Antibody mutations at the surface of a frog pyrin domain

The target is a pyrin domain-containing protein from Neobatrachia, possibly one domain of a longer chain: MGLTVRDALVYALENLEKMGFKKFRNKLPEIEVKPNYRRIPRGKLEDKDWGDVADLIREYYKDVYGVEVTLEVLDKINEKKVAEDLQKQLQNGNRMP

The starting binder is an antibody Fv: VH: QVQLVQSGGGVVQPGRSLKLSCLASGYTFKYTYMNWVKQRPGRGLEWIGRINFRDGETHYNQDFKDRFTISRDKSKNTLYLQMNSLRPEDTAVYYCARDSAGVSVDWGQGTLVTVSS VL: DIQMTQSPSTLSASVGDRVTITCKASENIDDILSWYQQKPGKAPKLLIYGASDLFTGVPSRFSGSGSGTDFTLTISSLQPDDFATYYCGQGYDIPRTFGQGTKVEVK

This is the structural model for those sequences.
């Protein structure tokens, strides 16, 4: 598995239980974002899978800020272990096998 | 936006110690790594190490590991660099830098440390 | 440790010039390479990450390319604000390491 930002985001979202992923999709359009970014509209997230959601995050926020948004949403829905794993996975020199 | 405000530098004699501070003000992400980077006058950048701000886990450049310790205080949103047994070659500007997705996206203004006999 | 070698060390250029700076890693670092700009008395500023991804707020005249061991920063039309020292940095392995810098100065 190549350790791209997309792959790491998909892996993190896949590790959510069904309810966790539902909470993630519901929270993501509600998060407050930096002034030069837009929120992802709720309608764009309907019936999207992990890959689609990862791609939307990267489209709207790019890789660096997209990770920050993802971590914040995971924290707010109380998926702190998934957030912690994502942070460590993407830190240089701490690659996931 | 996140601002990193540094303090604690100065002039010190060889063999002494200094503790540098880096205050993260404004919005601060809970899941971040913080780095210390050294730059000698007219020279390039040298990575000292980093700390996971959430759990305190550290990684060091072997060249600094013996004399320098990175720590943080979560309640004060502050990063520290403890520098011991200072030598003339430690004379440098020291930067703190915040990582996002493994990339140093915010840098403090730098703190000058001068070690002279 | 992964050594990062930049060239040239110093580059003289005029406003409007196309500027190319190269960075070579001593071993494969995939695309885990960043470019930073630094002006005298100031902290480094991130320009490019992931070898080619432009950081938010950085002018589009900056671009990066490469993967593996050979990387390039390009400024398509040099502006007065671009006279500075540029550093590449790898984040692939610990310790993180930087190139020695390239000073871009007025011709």
């Amino acid at each position: 598995m190549g350790l791209t930002v997309r792959d790491a985001l998909v892996y993190a979202l896949e590790n959510l239980e069904k309810m966790g992923f539902k909470k993630f999709r519901n929270k993501l359009p509600e998060i407050e974002v930096k002034p030069n970014y837009r929120r992802i509209p709720r309608g764009k997230l309907e019936d999207k899978d992990w890959g689609d959601v990862a791609d939307l995050i990267r489209e709207y926020y790019k890789d660096v800020y997209g990770v920050e948004v993802t971590l914040e949403v995971l924290d707010k829905i109380n998926e702190k272990k998934v957030a912690e794993d994502l942070q460590k996975q993407l830190q240089n020199g701490n690659r996931m096998p | 936006q996140v601002q990193l405000v540094q303090s604690g530098g100065g002039v010190v004699q060889p063999g002494r110690s200094l503790k540098l501070s880096c205050l993260a003000s404004g919005y601060t992400f809970k899941y971040t790594y913080m780095n210390w980077v050294k730059q000698r006058p007219g020279r390039g950048l040298e990575w000292i190490g980093r700390i996971n701000f959430r759990d305190g886990e550290t990684h060091y450049n072997q060249d600094f590991k013996d004399r320098f310790t990175i720590s943080r205080d979560k309640s004060k949103n502050t990063l520290y660099l403890q520098m011991n047994s200072l030598r003339p070659e430690d004379t440098a500007v020291y930067y703190c830098a915040r990582d996002s997705a493994g990339v140093s996206v915010d840098w403090g203004q730098g703190t000058l440390v001068t070690v002279s006999s | 440790d992964i050594q990062m070698t930049q060239s040239p060390s110093t580059l003289s250029a005029s406003v409007g010039d196309r500027v190319t700076i190269t960075c070579k890693a001593s071993e494969n670092i995939d695309d885990i390479l960043s470019w930073y700009q630094q002006k005298p008395g100031k902290a480094p500023k991130l320009l490019i990450y992931g070898a080619s991804d432009l950081f938010t707020g950085v002018p589009s005249r900056f671009s990066g390319s490469g993967s593996g061991t050979d990387f390039t920063l390009t400024i398509s039309s040099l502006q007065p604000d671009d006279f500075a020292t540029y550093y590449c940095g790898q984040g692939y392995d610990i310790p993180r390491t930087f190139g020695q810098g390239t000073k871009v100065e007025v011709k």

Numbering runs sequentially along each chain. Antibody residues are marked HC (heavy chain) or LC (light chain), and unmarked residues belong to the target. All structures and outcomes here come from computation, so they are plausible predictions that no experiment has checked.

The site spans two helical stretches, D63 to D75 and K80 to L90, and the loops around Y37, Q91 to N94 and the N-terminus. The heavy chain covers most of the helical surface, while the light chain lies mainly against the loops. Each trial is compared with the reference, the best design so far, which is initially the starting antibody.

Trial 1, HC N52R, gives a large predicted loss. The original asparagine in CDR-H2 hydrogen bonds to Q87, whereas the mutant cannot be placed on the target with confidence. Arginine may be too long for a position that a short amide already bridges.

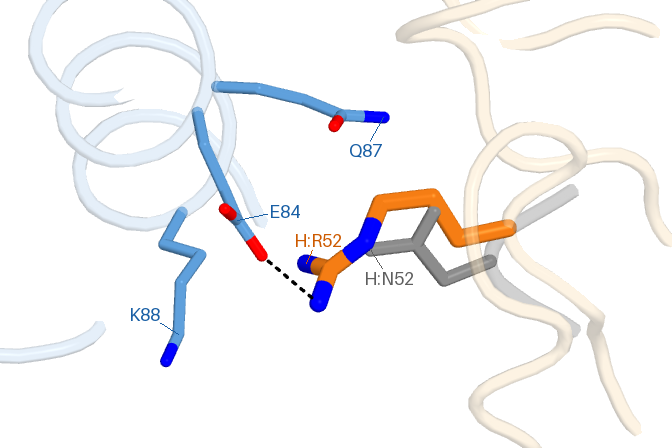
HC N52R near E84, Q87 and K88, with the old side chain gray, the new one orange and the target's residues blue. Only one of the repeated predictions is pictured each time, with dashes for its possible hydrogen bonds; the discussion ignores those that don't recur across predictions.

In trial 2, HC G102K ranks far lower. This CDR-H3 glycine hydrogen bonds to N92 through its backbone, and with lysine no reliable complex emerges. A loop lying so close to the target probably has little room for a long, charged side chain.

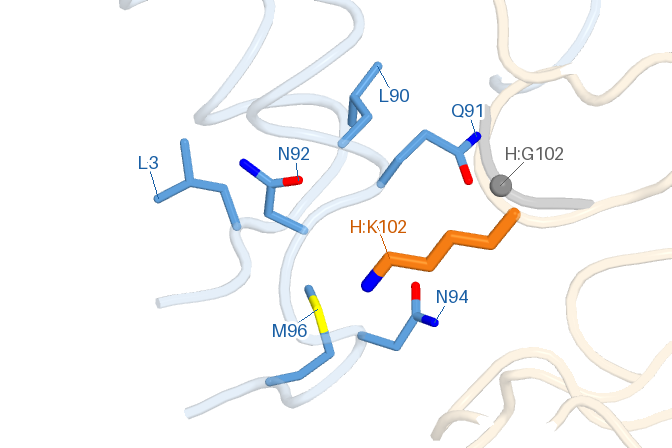
HC G102K beside L90, Q91 and N92.

Trial 3, HC Y31L/LC D53E, is expected to reduce affinity. HC Y31 in CDR-H1 lies across L71, D75, A83, E84 and Q87 and hydrogen bonds to D75. Leucine packs only against L71 and D75, with a backbone bond to Q87, and the salt bridges from HC K30 to D75 and HC R54 to E84 disappear. LC D53 sat near the like-charged D63, while its replacement makes no lasting contact. The shrunken HC footprint is the likelier cause, though the mutations are not separated.

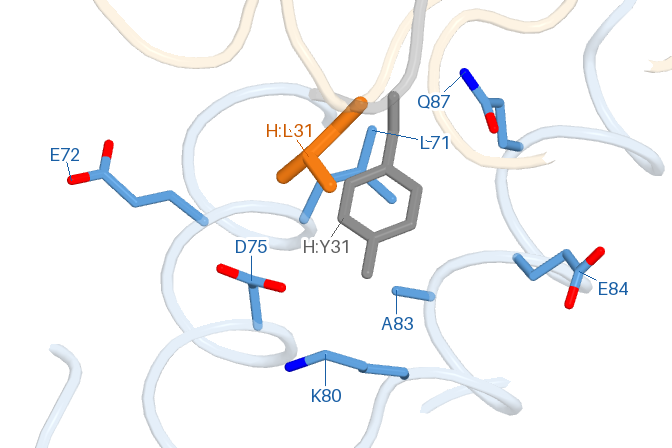
HC Y31L among L71, D75, A83, E84 and Q87.

Trial 4, HC R54Y/LC I32Y, brings a predicted gain and becomes the reference. HC Y54 trades the salt bridge with E84 for packing against it. In CDR-L1, the isoleucine rested on N92, whereas tyrosine reaches G2 and G93 and hydrogen bonds to the L3 backbone. HC Y31 also picks up K80. Tyrosine offers both a broad ring and a polar tip, which may suit these exposed surfaces, but either mutation could supply the benefit.

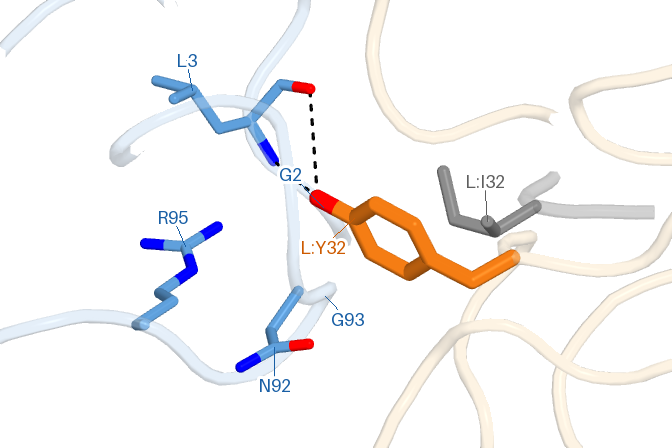
LC I32Y near G2, L3, N92 and G93.

With HC G102S in trial 5, predicted binding is stronger, and the mutation is carried forward. In the current reference, glycine only grazes L90 and Q91. Serine forms a backbone-to-backbone hydrogen bond with L90, and HC Y33 and HC R50 take over from HC D99 in bonding to Q91. A small side chain apparently fits where lysine does not, and may steady the loop.

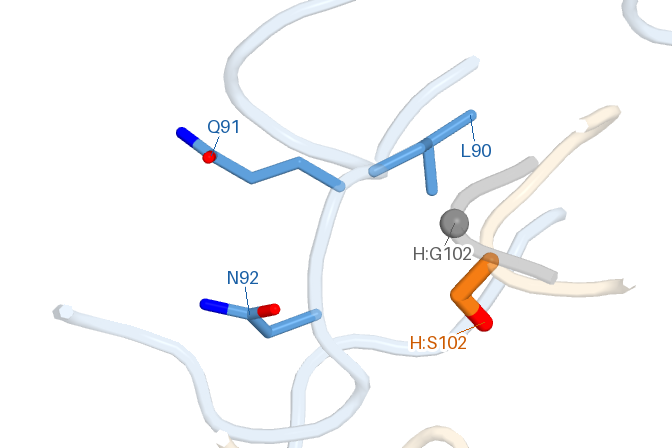
HC G102S alongside L90, Q91 and N92.

LC D30S, in trial 6, is predicted to be tolerated, ranking about level, so the reference stays. The aspartate's hydrogen bond to the G2 backbone goes, and serine finds no stable partner. That bond to the target's N-terminus seems to be worth little.

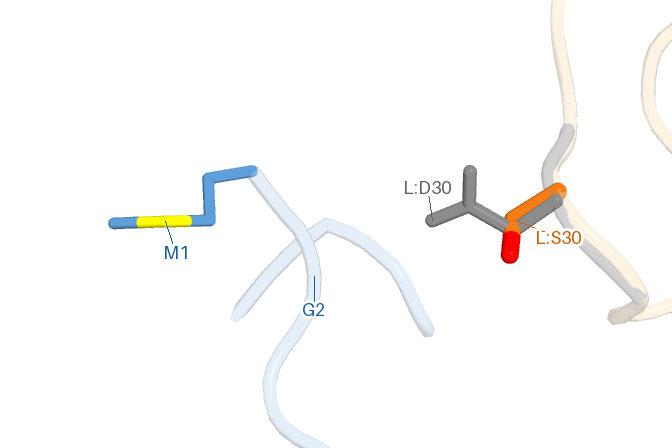
LC D30S next to M1 and G2.

Trial 7, HC Y54N/LC D93Q, is predicted to be severely damaging. HC N54 hydrogen bonds to E84 in place of the ring's packing. In CDR-L3, LC D93 had bonded to N94, but glutamine merely brushes G93 to M96. HC Y33 and HC R50 also lose bonds to Q91 and N92. This pair alone cannot show which mutation is responsible.

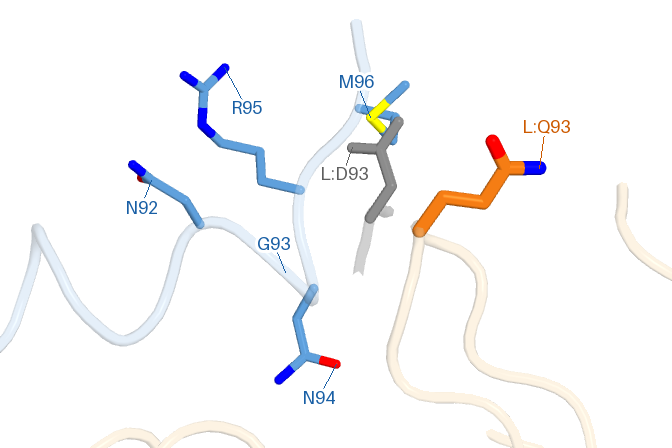
LC D93Q facing the loop from N92 to M96.

For HC Y31Q/LC Y49L in trial 8, predicted binding is much weaker. No dependable bound arrangement is found. Two rings are removed together: HC Y31, which spans both helices, and the framework residue LC Y49, which rests on V64. Lost packing at either could explain the result.

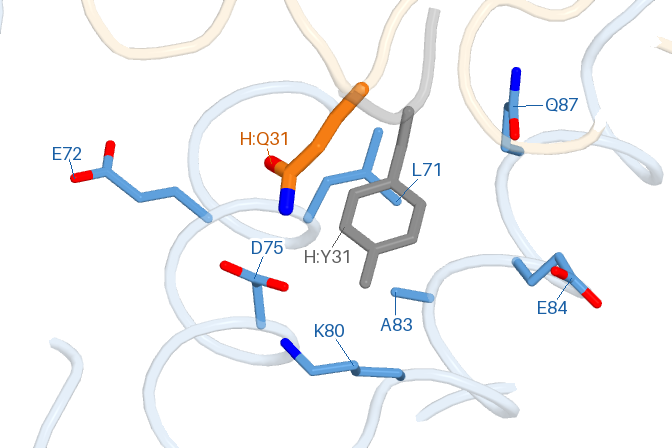
HC Y31Q, overlaid on the earlier design's pose, near L71, D75, A83 and Q87.

Trial 9, LC D93H, produces a large predicted loss. Histidine gives up the hydrogen bond to N94 and scarcely reaches G93, while HC Y33 and HC R50 lose bonds to Q91. This single mutation shows that the position is sensitive, and suggests that LC D93Q contributed in trial 7.

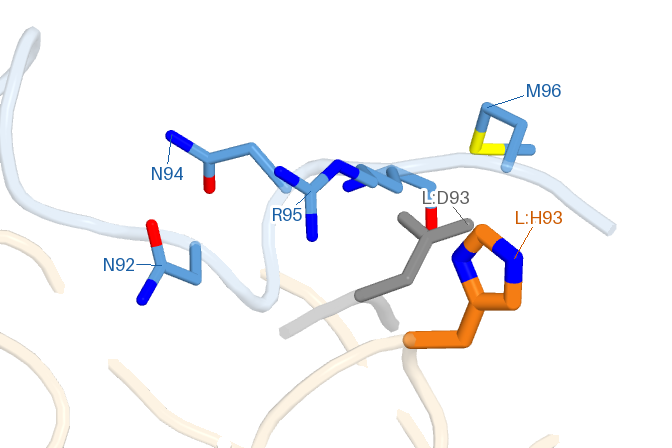
LC D93H near N94, R95 and M96.

HC D55S, in trial 10, is expected to reduce affinity sharply. The CDR-H2 aspartate sits near the like-charged E84 but forms a salt bridge with K88. Serine removes both interactions, and the bonds from HC Y33 and HC R50 to Q91 go too. The attraction to K88 appears to outweigh the repulsion, so a nearby like charge is not enough reason to remove an acid.

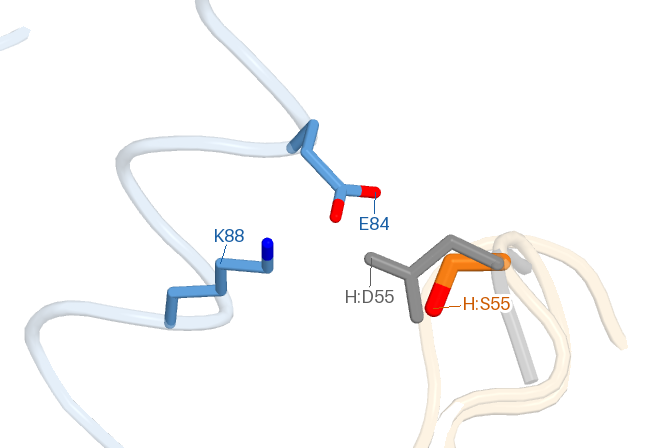
HC D55S with E84 and K88.

Trial 11, HC Y33F/HC S102T, ranks far below the reference. Phenylalanine still packs on Q87 and Q91 but lacks the hydroxyl that bonded to Q91. Threonine leans on Q91 and N92 and loses the backbone bond to L90, and HC V103 leaves V64. Both changes are chemically modest, yet each removes a hydrogen bond, and their shares of the loss are unknown.

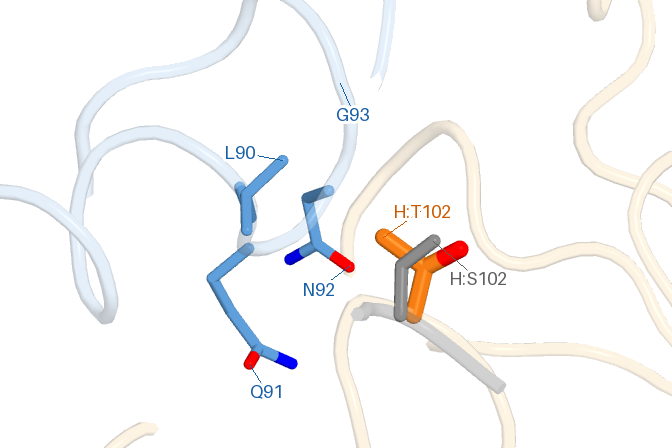
HC S102T against L90, Q91 and N92.

In trial 12, HC T32S/LC T56I weakens predicted binding. HC T32 bonded to Q87 through its backbone, while serine hardly meets it, and HC Y31 slips off E84. In CDR-L2, isoleucine replaces a hydrogen bond to N36 with packing. A shifted CDR-H1 or a nonpolar group on a polar loop could be the cause.

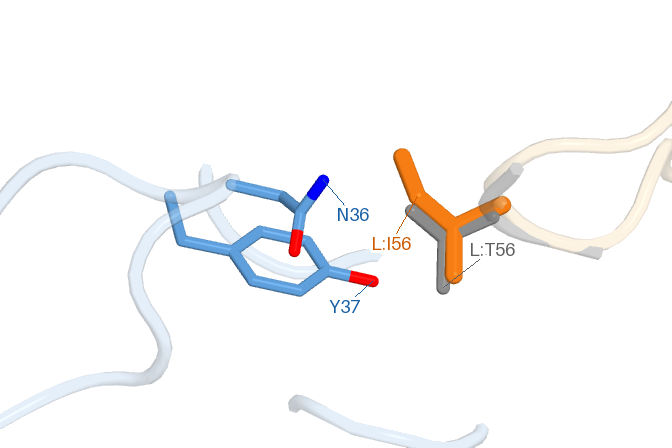
LC T56I beside N36 and Y37.

Trial 13, HC V105F, is predicted to be highly damaging. The CDR-H3 valine makes only glancing contact with V64 and E68, and phenylalanine packs on both. However, HC S100 loses its hydrogen bond and packing with E68. The ring may displace its neighbour, so extra contact at one position need not improve the whole interface.

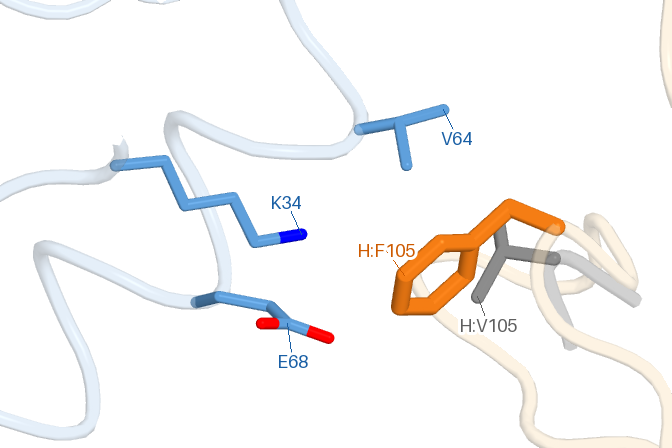
HC V105F near K34, V64 and E68.

LC D93L, in trial 14, also ranks far lower. Leucine packs on R95 instead of bonding to N94, and the bonds from HC R50 to Q91 and N92 and from HC S102 to L90 are lost. Glutamine, histidine and leucine all lack the short acidic side chain, which may hold this target loop in place for the heavy chain.

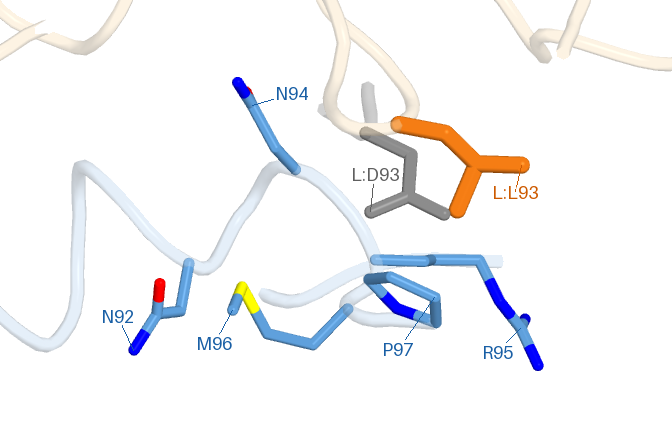
LC D93L beside N94, R95 and M96.

Trial 15, HC V105F/LC Y32N, gives a large predicted loss. The complex is too uncertain to read new contacts from. Asparagine removes the tyrosine that touched G93 and bonded to the L3 backbone, but HC V105F is already costly alone, so the value of that tyrosine remains unresolved.

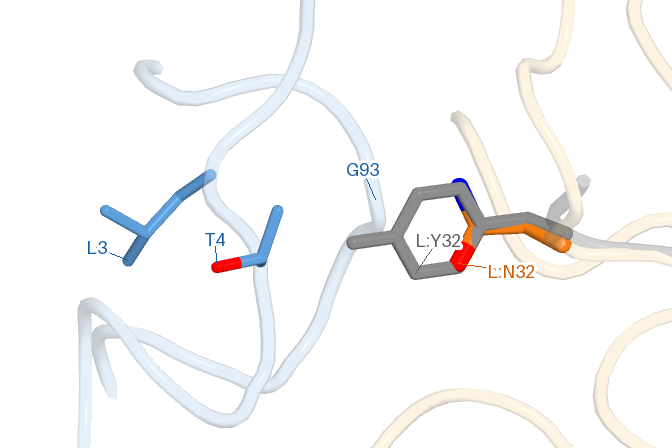
LC Y32N, superimposed on the earlier design's pose, near L3, T4 and G93.

With HC Y31Q/LC F55I in trial 16, predicted binding is far weaker. Again the antibody has no trustworthy placement. LC F55 has no persistent target contact, which points toward the missing HC Y31 ring, as in trials 3 and 8. An indirect effect of the LC mutation remains possible.

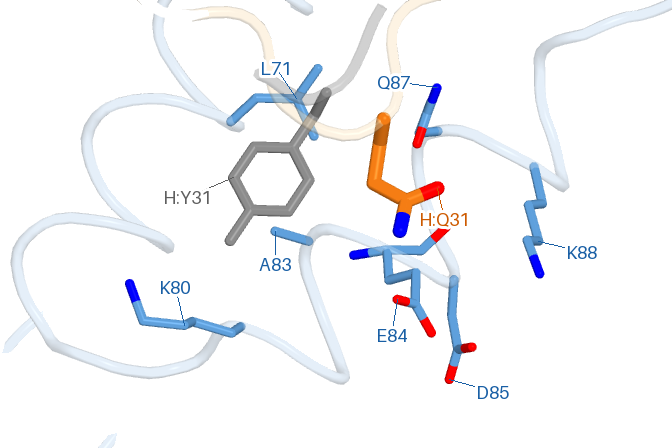
HC Y31Q, set onto the earlier design's pose, near L71, A83, E84 and Q87.

Trial 17, HC R98H, is expected to reduce affinity greatly. The arginine in CDR-H3 forms a salt bridge with E68. Histidine, shorter and mostly uncharged at neutral pH, only skims that residue, suggesting that reach and positive charge matter here.

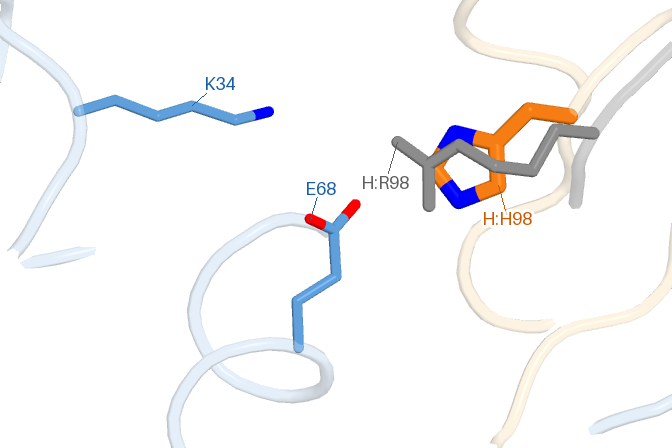
HC R98H with K34 and E68.

Trial 18, HC S100I/LC T56D, is predicted to be advantageous and becomes the reference. HC S100 hydrogen bonded to E68 and the V64 backbone, whereas isoleucine packs on V64, V67 and E68. LC D56 exchanges the bond to N36 for a salt bridge with K34, plus packing and a hydrogen bond with Y37. HC Y33 and HC R50 shift their bonds from Q91 to N94, and HC R50 also bonds to the N92 backbone. A hydrophobic group against valines and an acid beside a lysine are both sensible matches, but neither is tested alone.

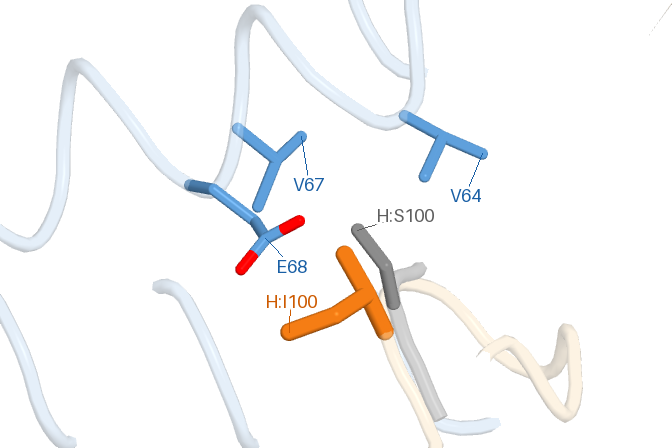
HC S100I against V64, V67 and E68.

This design is the best overall. It carries HC R54Y/G102S/S100I and LC I32Y/T56D, has a confidently modelled interface, and ranks far above the starting antibody.

Its sequence is: VH: QVQLVQSGGGVVQPGRSLKLSCLASGYTFKYTYMNWVKQRPGRGLEWIGRINFYDGETHYNQDFKDRFTISRDKSKNTLYLQMNSLRPEDTAVYYCARDIASVSVDWGQGTLVTVSS VL: DIQMTQSPSTLSASVGDRVTITCKASENIDDYLSWYQQKPGKAPKLLIYGASDLFDGVPSRFSGSGSGTDFTLTISSLQPDDFATYYCGQGYDIPRTFGQGTKVEVK

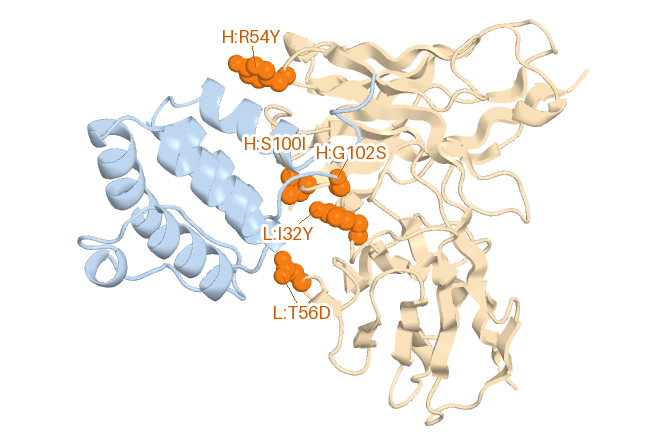
The whole final complex, with the target pale blue, the binder pale orange and the side chains that differ from the start as orange spheres.

For this target, the predictions favor a broad aromatic side chain at HC Y31 across both helices, and complementary charges, with HC R98 facing E68 and HC D55 facing K88. HC K30 also pairs with D75, though it is never mutated. Around Q87 and the Q91 to N94 loop, they favor short polar residues at HC N52, HC S102 and LC D93, with HC Y33 and HC R50 supplying hydrogen bonds. The case for LC D93 rests on its substitutions, since it is not among the final model's main contacts.

Supported only in pairs are the tyrosines HC Y54 on E84 and LC Y32 near the N-terminus, and the hydrophobic HC I100 on V64 and V67 with the acidic LC D56 beside K34. LC D30 appears dispensable. The predictions argue against long or bulky side chains at HC positions 52, 102 and 105, against shrinking HC Y31, and against neutralizing HC D55, HC R98 or LC D93.